Q: Which surface of the target does the binder cover?

A: The target is SecB, a protein-export chaperone from Betaproteobacteria. The minibinder lies along one of its strands and across the neighboring helical surface and loops. All structures and outcomes here are computed, so they are plausible but have not been confirmed by measurement.

Q: Here is the target: MTEQSSAPSAANTESQDPSFRIQRIYLKDLSLEQPNAPEIFLVVAEPQVQIEVDVGVKPISGELFEVTLSSTITARVEGKVLFLVEANQAGIFEFKNIPAEQIDPMLGITCPTILYPYLRSNMADVISRAGFQPIHLNEINFHGMYEHRLMQAQQAAGDSAGDSSDESKIILPN

And the starting binder, our first working design: GPSVTAEEDDDNVEFRFRDEDGDSSFIINFPKELLSKFSESDYEAIIEIVKEFLGLDDEEFEELFEEFLELVRDVYRRLRR

In silico complex, binder last:
Amino acid sequence: MTEQSSAPSAANTESQDPSFRIQRIYLKDLSLEQPNAPEIFLVVAEPQVQIEVDVGVKPISGELFEVTLSSTITARVEGKVLFLVEANQAGIFEFKNIPAEQIDPMLGITCPTILYPYLRSNMADVISRAGFQPIHLNEINFHGMYEHRLMQAQQAAGDSAGDSSDESKIILPN
Amino acid sequence: GPSVTAEEDDDNVEFRFRDEDGDSSFIINFPKELLSKFSESDYEAIIEIVKEFLGLDDEEFEELFEEFLELVRDVYRRLRR
């Protein structure tokens, strides 16, 4: 009594499944400054908050990338800095069997989307430790940021008279 | 319809997404410690690429996403035991 047990499996057929792996998420850099303390606390005015966000990508090896989500939060009263927080939230991402044309938008959209909750949490934590109310960061349209960068690259490629602008930073209202 | 399964080791969970026929799949691997950091909308944005790779329409993706979220919740419950 012999069962036919072998499923067809060619020796040269390895897993070709596209795969995406989050290898590590880490806070790469964090700073807090209160350059006008203590005198600034005598000023009675509503703080104005400016939030800037930028996405960076660094190839590590053929399948590995570091994606960085950098942010600066600046609070001002009457034009003077109340506090300044800078953070650089990073992750290492692995892409296997994914076409290059799809890796690029994942680096610009998917990876920053993964990093943003960590950045938001780290920013809220340090602002609270500095003695201020936490600041609620709004959702970021990383898809829109990516599409703008793509359109600018297309315009630069079609325009020999170099006039380009870098719009990788996003300024968020508080 | 399309489906998703989860496979775990000590530190990671691997989600394998398959189309209706099982002919195509896409794999996403998460460190388990990261699962609690994402909202539903974060998870939806993260797995949006699966919709494109598997050629899913909106209804198929919505059903797959709900199945995925149940697997995430199941993994999360096991971590807390």

What happens when the binder's Phe38 goes to Lys?

A: The variant scores below the working design. Phe38, in a loop, rests against the target's Ile114, Pro117 and Tyr118. Lys keeps Tyr118 and hydrogen-bonds to the Ile114 backbone, but leaves Pro117. A charged, flexible chain probably covers this largely nonpolar patch less well.

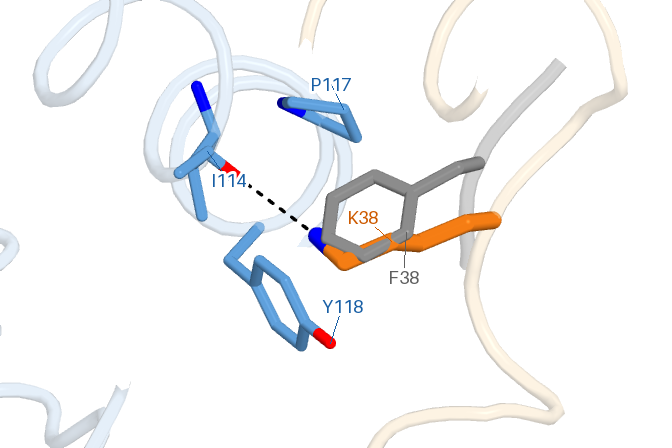
Phe38 to Lys beside the target's Ile114, Pro117 and Tyr118, with the old side chain gray, the new one orange and target residues blue. Here and below, any dashes link polar atoms that lie close in one sampled model; the description keeps to bonds found in a majority of the models.

Q: And Pro31 to Leu?

A: The ranking hardly moves. Pro31, in the binder's third strand, touches the target's Ile22. Leu finds no lasting partner and the binder sits differently, which makes the proline's contribution hard to judge.

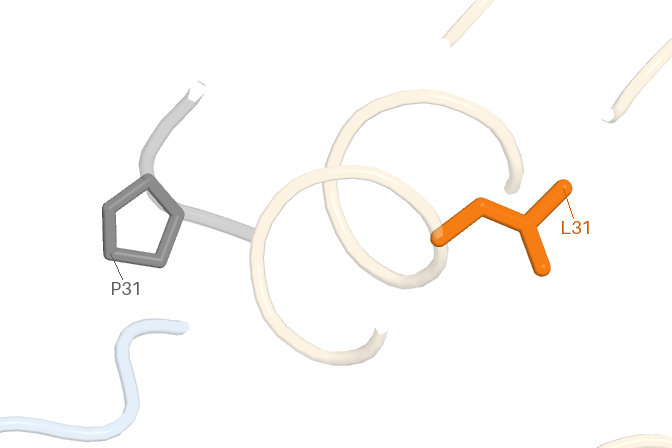
Pro31 to Leu, with the old binder laid onto the new pose and no target residue near enough to draw.

Q: What about Asp42 to Glu?

A: It scores about level. Asp42, in the second helix, only grazes the target's Thr113 and Pro117. The longer Glu leans on Thr113 and forms a salt bridge with the target's Arg120, while the binder's Ser41 hydrogen-bonds to the target's Glu139. These additions bring no evident gain, so Asp stays.

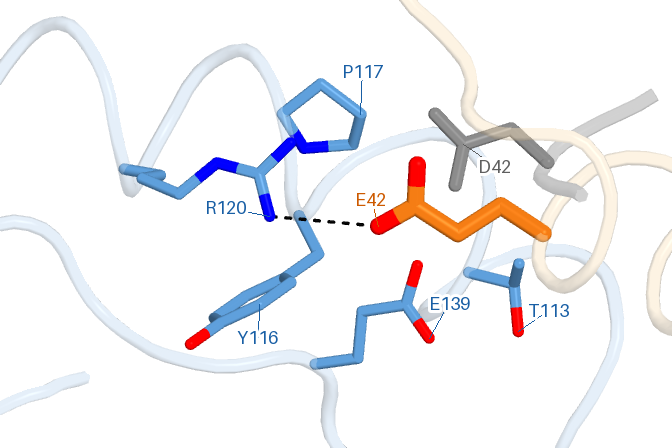
Asp42 to Glu near the target's Thr113, Pro117, Arg120 and Glu139.

Q: Suppose Arg16 goes to Phe, Phe30 to Tyr and Phe38 to Leu.

A: That is predicted to diminish binding sharply. Position 16, in the second strand, loses its salt bridge to the target's Asp17. Tyr30 still meets the target's Ile22, while Leu38 keeps only Pro117 of its patch. The drop cannot be assigned to any one swap.

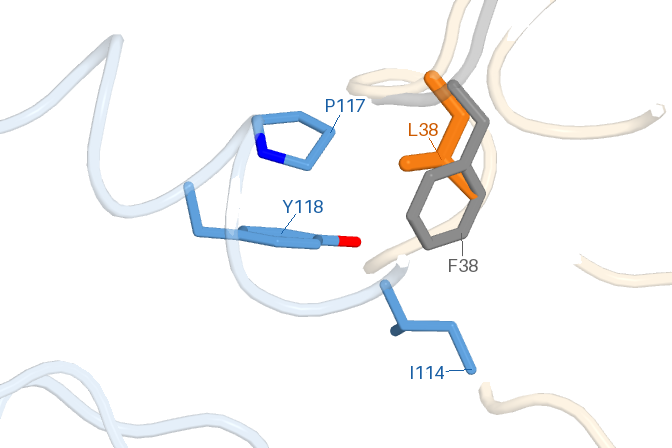
Phe38 to Leu beside the target's Ile114, Pro117 and Tyr118.

Q: How do Ser25 to Ala, Phe38 to Arg and Glu52 to Tyr fare?

A: Together they underperform in silico. Ala25 touches the target's Asp17 without serine's hydrogen bond, and Tyr52 loses the hydrogen bond to the target's Gln102. Arg38 bonds to the Ile114 backbone but gives up the ring's packing. The binder's Ile28 gains the target's Phe20, while its Lys37 leaves Tyr118. The resemblance to Lys38 suggests that positive charge suits position 38 poorly, though the other swaps may contribute.

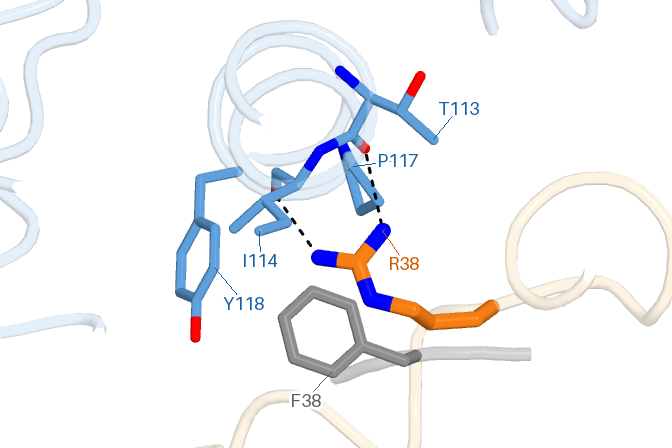
Phe38 to Arg near the target's Thr113, Ile114, Pro117 and Tyr118.

Q: Take Arg16 to Phe, Phe26 to Trp and Ile46 to Ala.

A: This variant ranks far lower. Originally Arg16 pairs with the target's Asp17, Phe26 nestles against its Pro18, Phe20 and Ile98, and Ile46 meets its Ile114. The variant has no reliable predicted placement, so there are no new contacts to explain the fall.

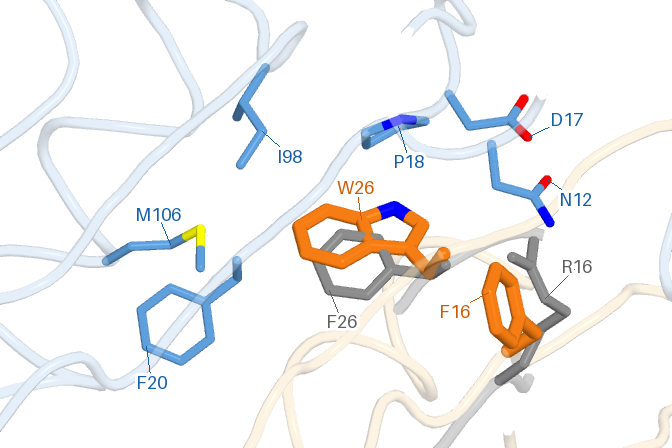
Phe26 to Trp and Arg16 to Phe, with the target's Asp17, Pro18, Phe20, Ile98 and Met106.

Q: What comes of Asn12 to Ala, Arg16 to Val and Ser25 to Gly?

A: The score is much the same. Ala12 drops a faint contact with the target's Arg21. Val16 and Gly25 give up their bonds to the target's Asp17, but the binder's Arg18 now forms a salt bridge with it, perhaps compensating. Arg16 itself appears replaceable, although the working design keeps it.

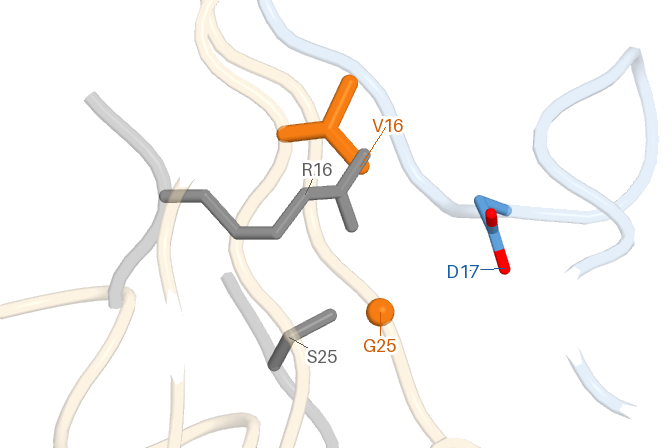
Ser25 to Gly and Arg16 to Val around the target's Asp17.

Q: And Phe26 to His, Lys37 to Met and Phe53 to Leu?

A: They score far below the working design. His26 touches the target's Ile98 and Met106 but leaves Pro18 and Phe20. Leu53, in the second helix, retains the target's Gln102 while losing Pro18, Ile98 and Pro99. Met37 stays on the target's Tyr118. Thinning the packing around Pro18 from both positions at once may be the cost, but no swap is isolated.

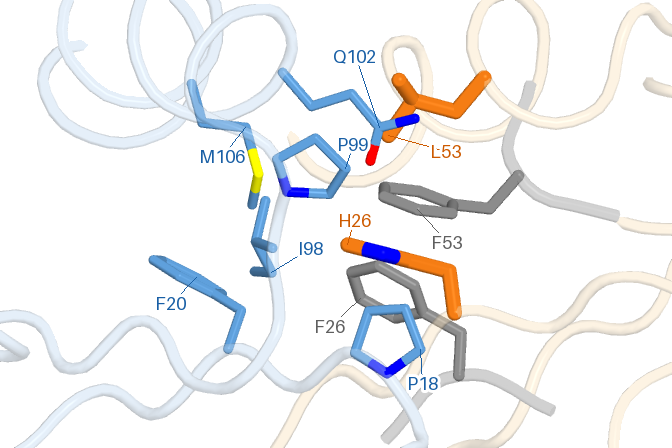
Phe26 to His and Phe53 to Leu among the target's Pro18, Phe20, Ile98, Pro99, Gln102 and Met106.

Q: What about Ser24 to Lys, Ile28 to Met and Phe53 to Met?

A: These are predicted to boost binding, and the variant becomes the working design. Loop position 24 has no stable target contact either way. Met28, in the third strand, settles against the target's Phe20, which Ile only brushed. Met53 keeps the target's Pro18 and Gln102 but leaves Ile98 and Pro99. The binder's Phe26, Ser41 and Ile46 also gain the target's Met106, Glu139 and Thr113, respectively. Flexible methionines may let the surfaces fit more closely, though the credit belongs to the set.

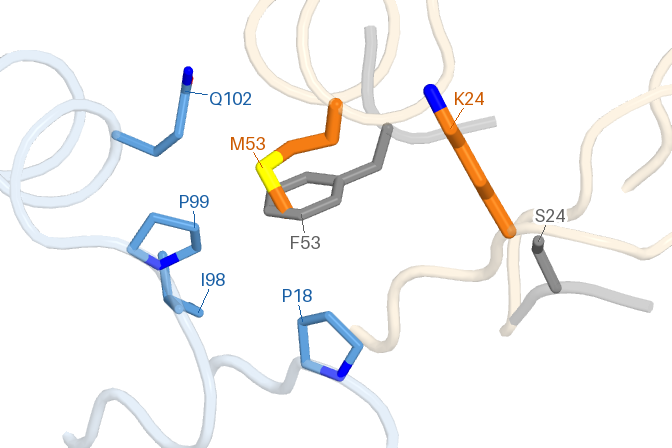
Phe53 to Met and Ser24 to Lys, with the target's Pro18, Ile98, Pro99 and Gln102.

Q: How does Asn29 to Gly compare with that design?

A: It ranks neither higher nor lower. Gly loses the side-chain contacts with the target's Arg21 but preserves backbone hydrogen bonds to its Phe20 and Ile22. The binder's Glu14 takes up a salt bridge with Arg21, and its Phe26 reaches the target's Ser19. Strand pairing uses the main chain, which may explain the tolerance.

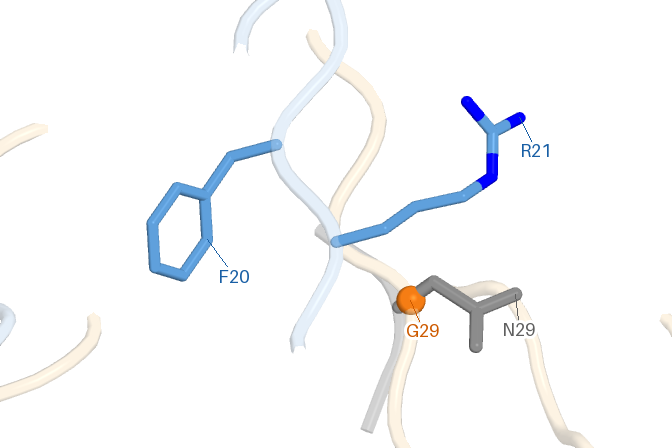
Asn29 to Gly beside the target's Phe20 and Arg21.

Q: Consider Phe26 to Ser, Phe38 to Leu and Glu52 to Pro.

A: Predicted binding is roughly unchanged. Ser26 leaves the target's Ile98 and Met106 and scarcely reaches Pro18, Leu38 keeps Pro117 but loses Ile114, and Pro52 only skims Gln102. The binder's Asn29 and Ser41 also lose hydrogen bonds, while its Leu34 and Ile46 gain the target's Ile114 and Thr110. The contacts don't readily explain the tie, but neither ring seems indispensable here.

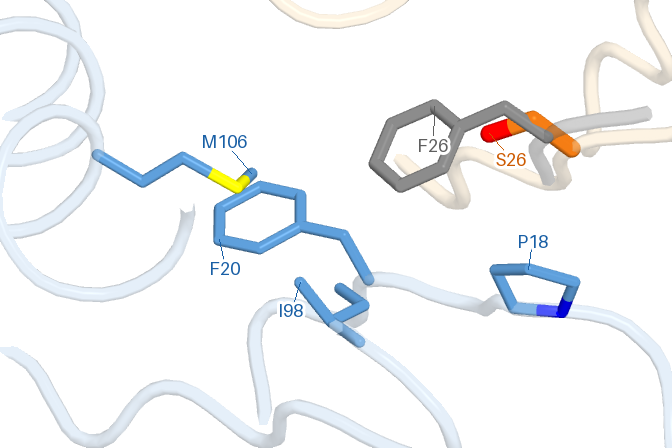
Phe26 to Ser near the target's Pro18, Phe20, Ile98 and Met106.

Q: And Phe26 to Ile, Ile27 to Leu and Phe30 to Leu?

A: This third-strand combination ranks lower. Ile26 holds only the target's Pro18, while the binder's Met53 picks up Ile98. Leu27 preserves the backbone pairing and the contacts with the target's Asp17 and Ser19, and Leu30 still meets its Ile22. Since the Ser26 variant held level, losing that ring is an incomplete explanation.

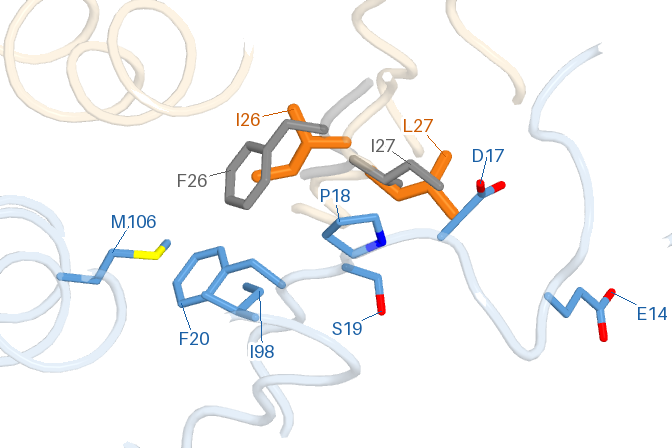
Ile27 to Leu and Phe26 to Ile along the target's Asp17, Pro18, Ser19 and Phe20.

Q: What does Leu34 to Ala do?

A: It outperforms the working design in silico and replaces it. Leu34, in the first helix, presses on the target's Ile22, Ile25 and Tyr118, whereas Ala just brushes Tyr118. However, the binder's Glu33 now hydrogen-bonds to Tyr118, and its Met53 reaches the target's Pro99. Removing bulk may let neighboring residues seat better.

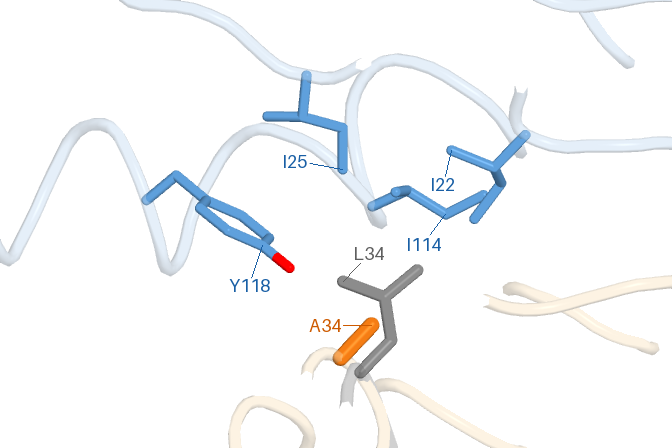
Leu34 to Ala beside the target's Ile22, Ile25, Ile114 and Tyr118.

Q: With Ala34 in place, what about Phe38 to Tyr?

A: The two score alike, so Phe stays. Tyr preserves the packing on the target's Ile114 and Pro117 and adds a hydrogen bond to the Ile114 backbone, while the binder's Glu33 loses its bond to Tyr118. Unlike Lys, Tyr offers that backbone bond while keeping a ring, which is probably why it is tolerated.

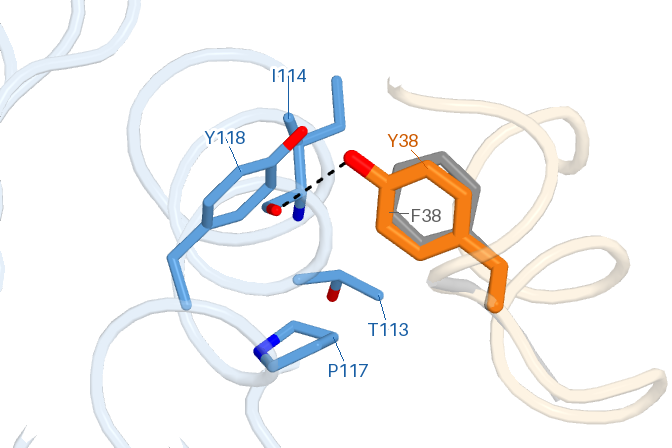
Phe38 to Tyr near the target's Thr113, Ile114, Pro117 and Tyr118.

Q: And Ser25 to Gly by itself?

A: There is no clear change in rank. The hydrogen bond to the target's Asp17 disappears, and the binder's Arg18 again supplies a salt bridge. That aspartate seems to accept different partners.

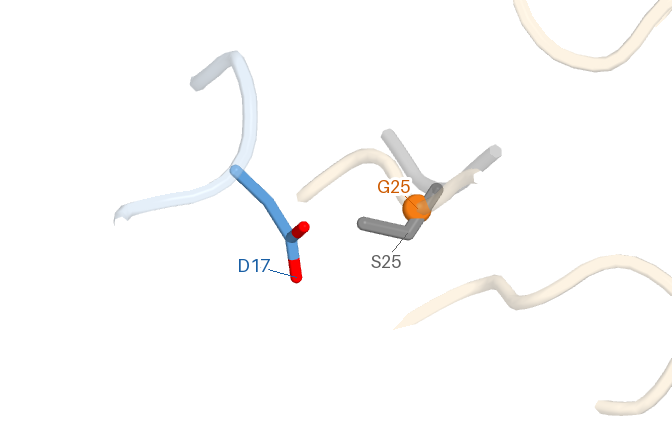
Ser25 to Gly next to the target's Asp17.

Q: How about Glu14 to Asp, Asn29 to Gly and Lys37 to Val?

A: The variant is on a par with the working design. Asp14 forms a salt bridge with the target's Arg21, which Gly29 releases while keeping its backbone pairing. Val37 adds the target's Pro117 to Tyr118, and the binder's Phe38 also touches Tyr118. Meanwhile the binder's Glu33, Ile49 and Met53 lose the target's Tyr118, Gln102 and Pro99, respectively. Gains and losses may cancel.

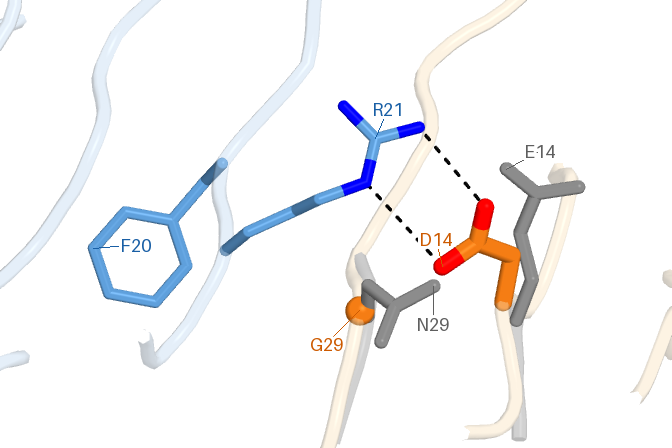
Asn29 to Gly and Glu14 to Asp near the target's Phe20 and Arg21.

Q: What of Asn12 to Ser, Lys37 to Val and Phe38 to Tyr?

A: These leave predicted binding about where it was. Ser12, like Asn, hardly reaches the target's Arg21. Val37 again adds the target's Pro117, and Tyr38 bonds to the Ile114 backbone, but the binder's Glu33 loses its bond to Tyr118. This looks like another even exchange.

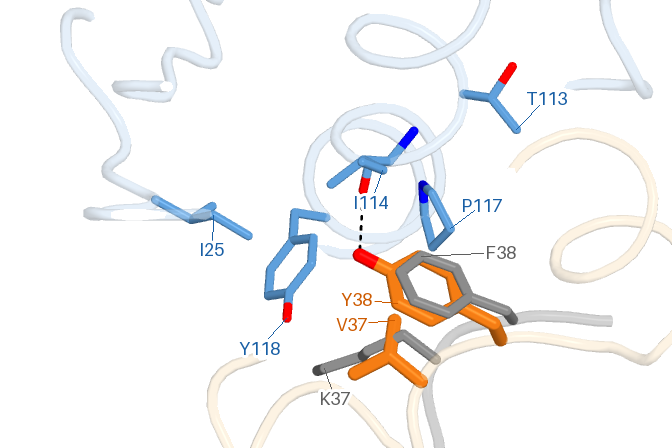
Phe38 to Tyr and Lys37 to Val by the target's Ile114, Pro117 and Tyr118.

Q: Which design comes out best overall?

A: The one carrying Ser24 to Lys, Ile28 to Met, Leu34 to Ala and Phe53 to Met. It scores far above the start, with a confidently predicted interface.

Its sequence is: GPSVTAEEDDDNVEFRFRDEDGDKSFIMNFPKEALSKFSESDYEAIIEIVKEMLGLDDEEFEELFEEFLELVRDVYRRLRR

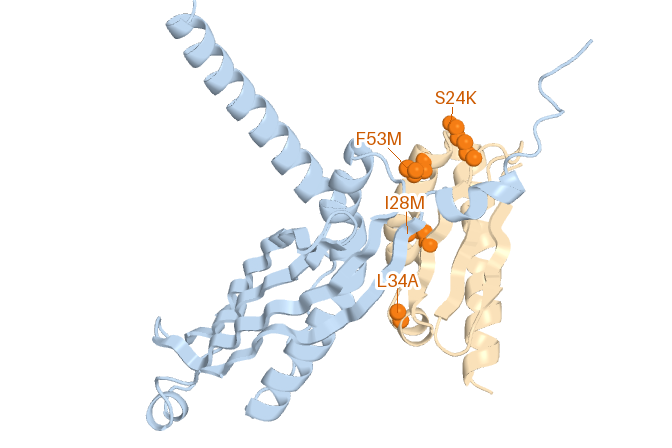
The final complex, with the target pale blue, the binder pale orange and side chains that differ from the start as orange spheres.

Q: So what does this target want from a binder?

A: The predictions favor a strand whose backbone, at binder positions 27 and 29, pairs with the target's Pro18, Phe20 and Ile22. Nonpolar side chains surround it: the binder's Phe26, Met28 and Met53 cover the region around the target's Pro18 and Phe20, and its Phe30 and Pro31 meet Ile22. The methionines are supported only as part of a combination.

On the helical surface, the predictions favor Phe or Tyr at binder position 38 against the target's Ile114 and Pro117, and a small Ala at 34. The binder's Ile46 and Ile49 supply further packing near the target's Ile114 and Met106. Polar partners for the target's Asp17 and Arg21 can vary, and extra salt bridges bring no clear predicted gain.

They argue against Lys, and probably Arg, at binder position 38. Phe at 16 and Trp, His or Ile at 26 also call for caution, though each appears only alongside other swaps in lower-ranking variants.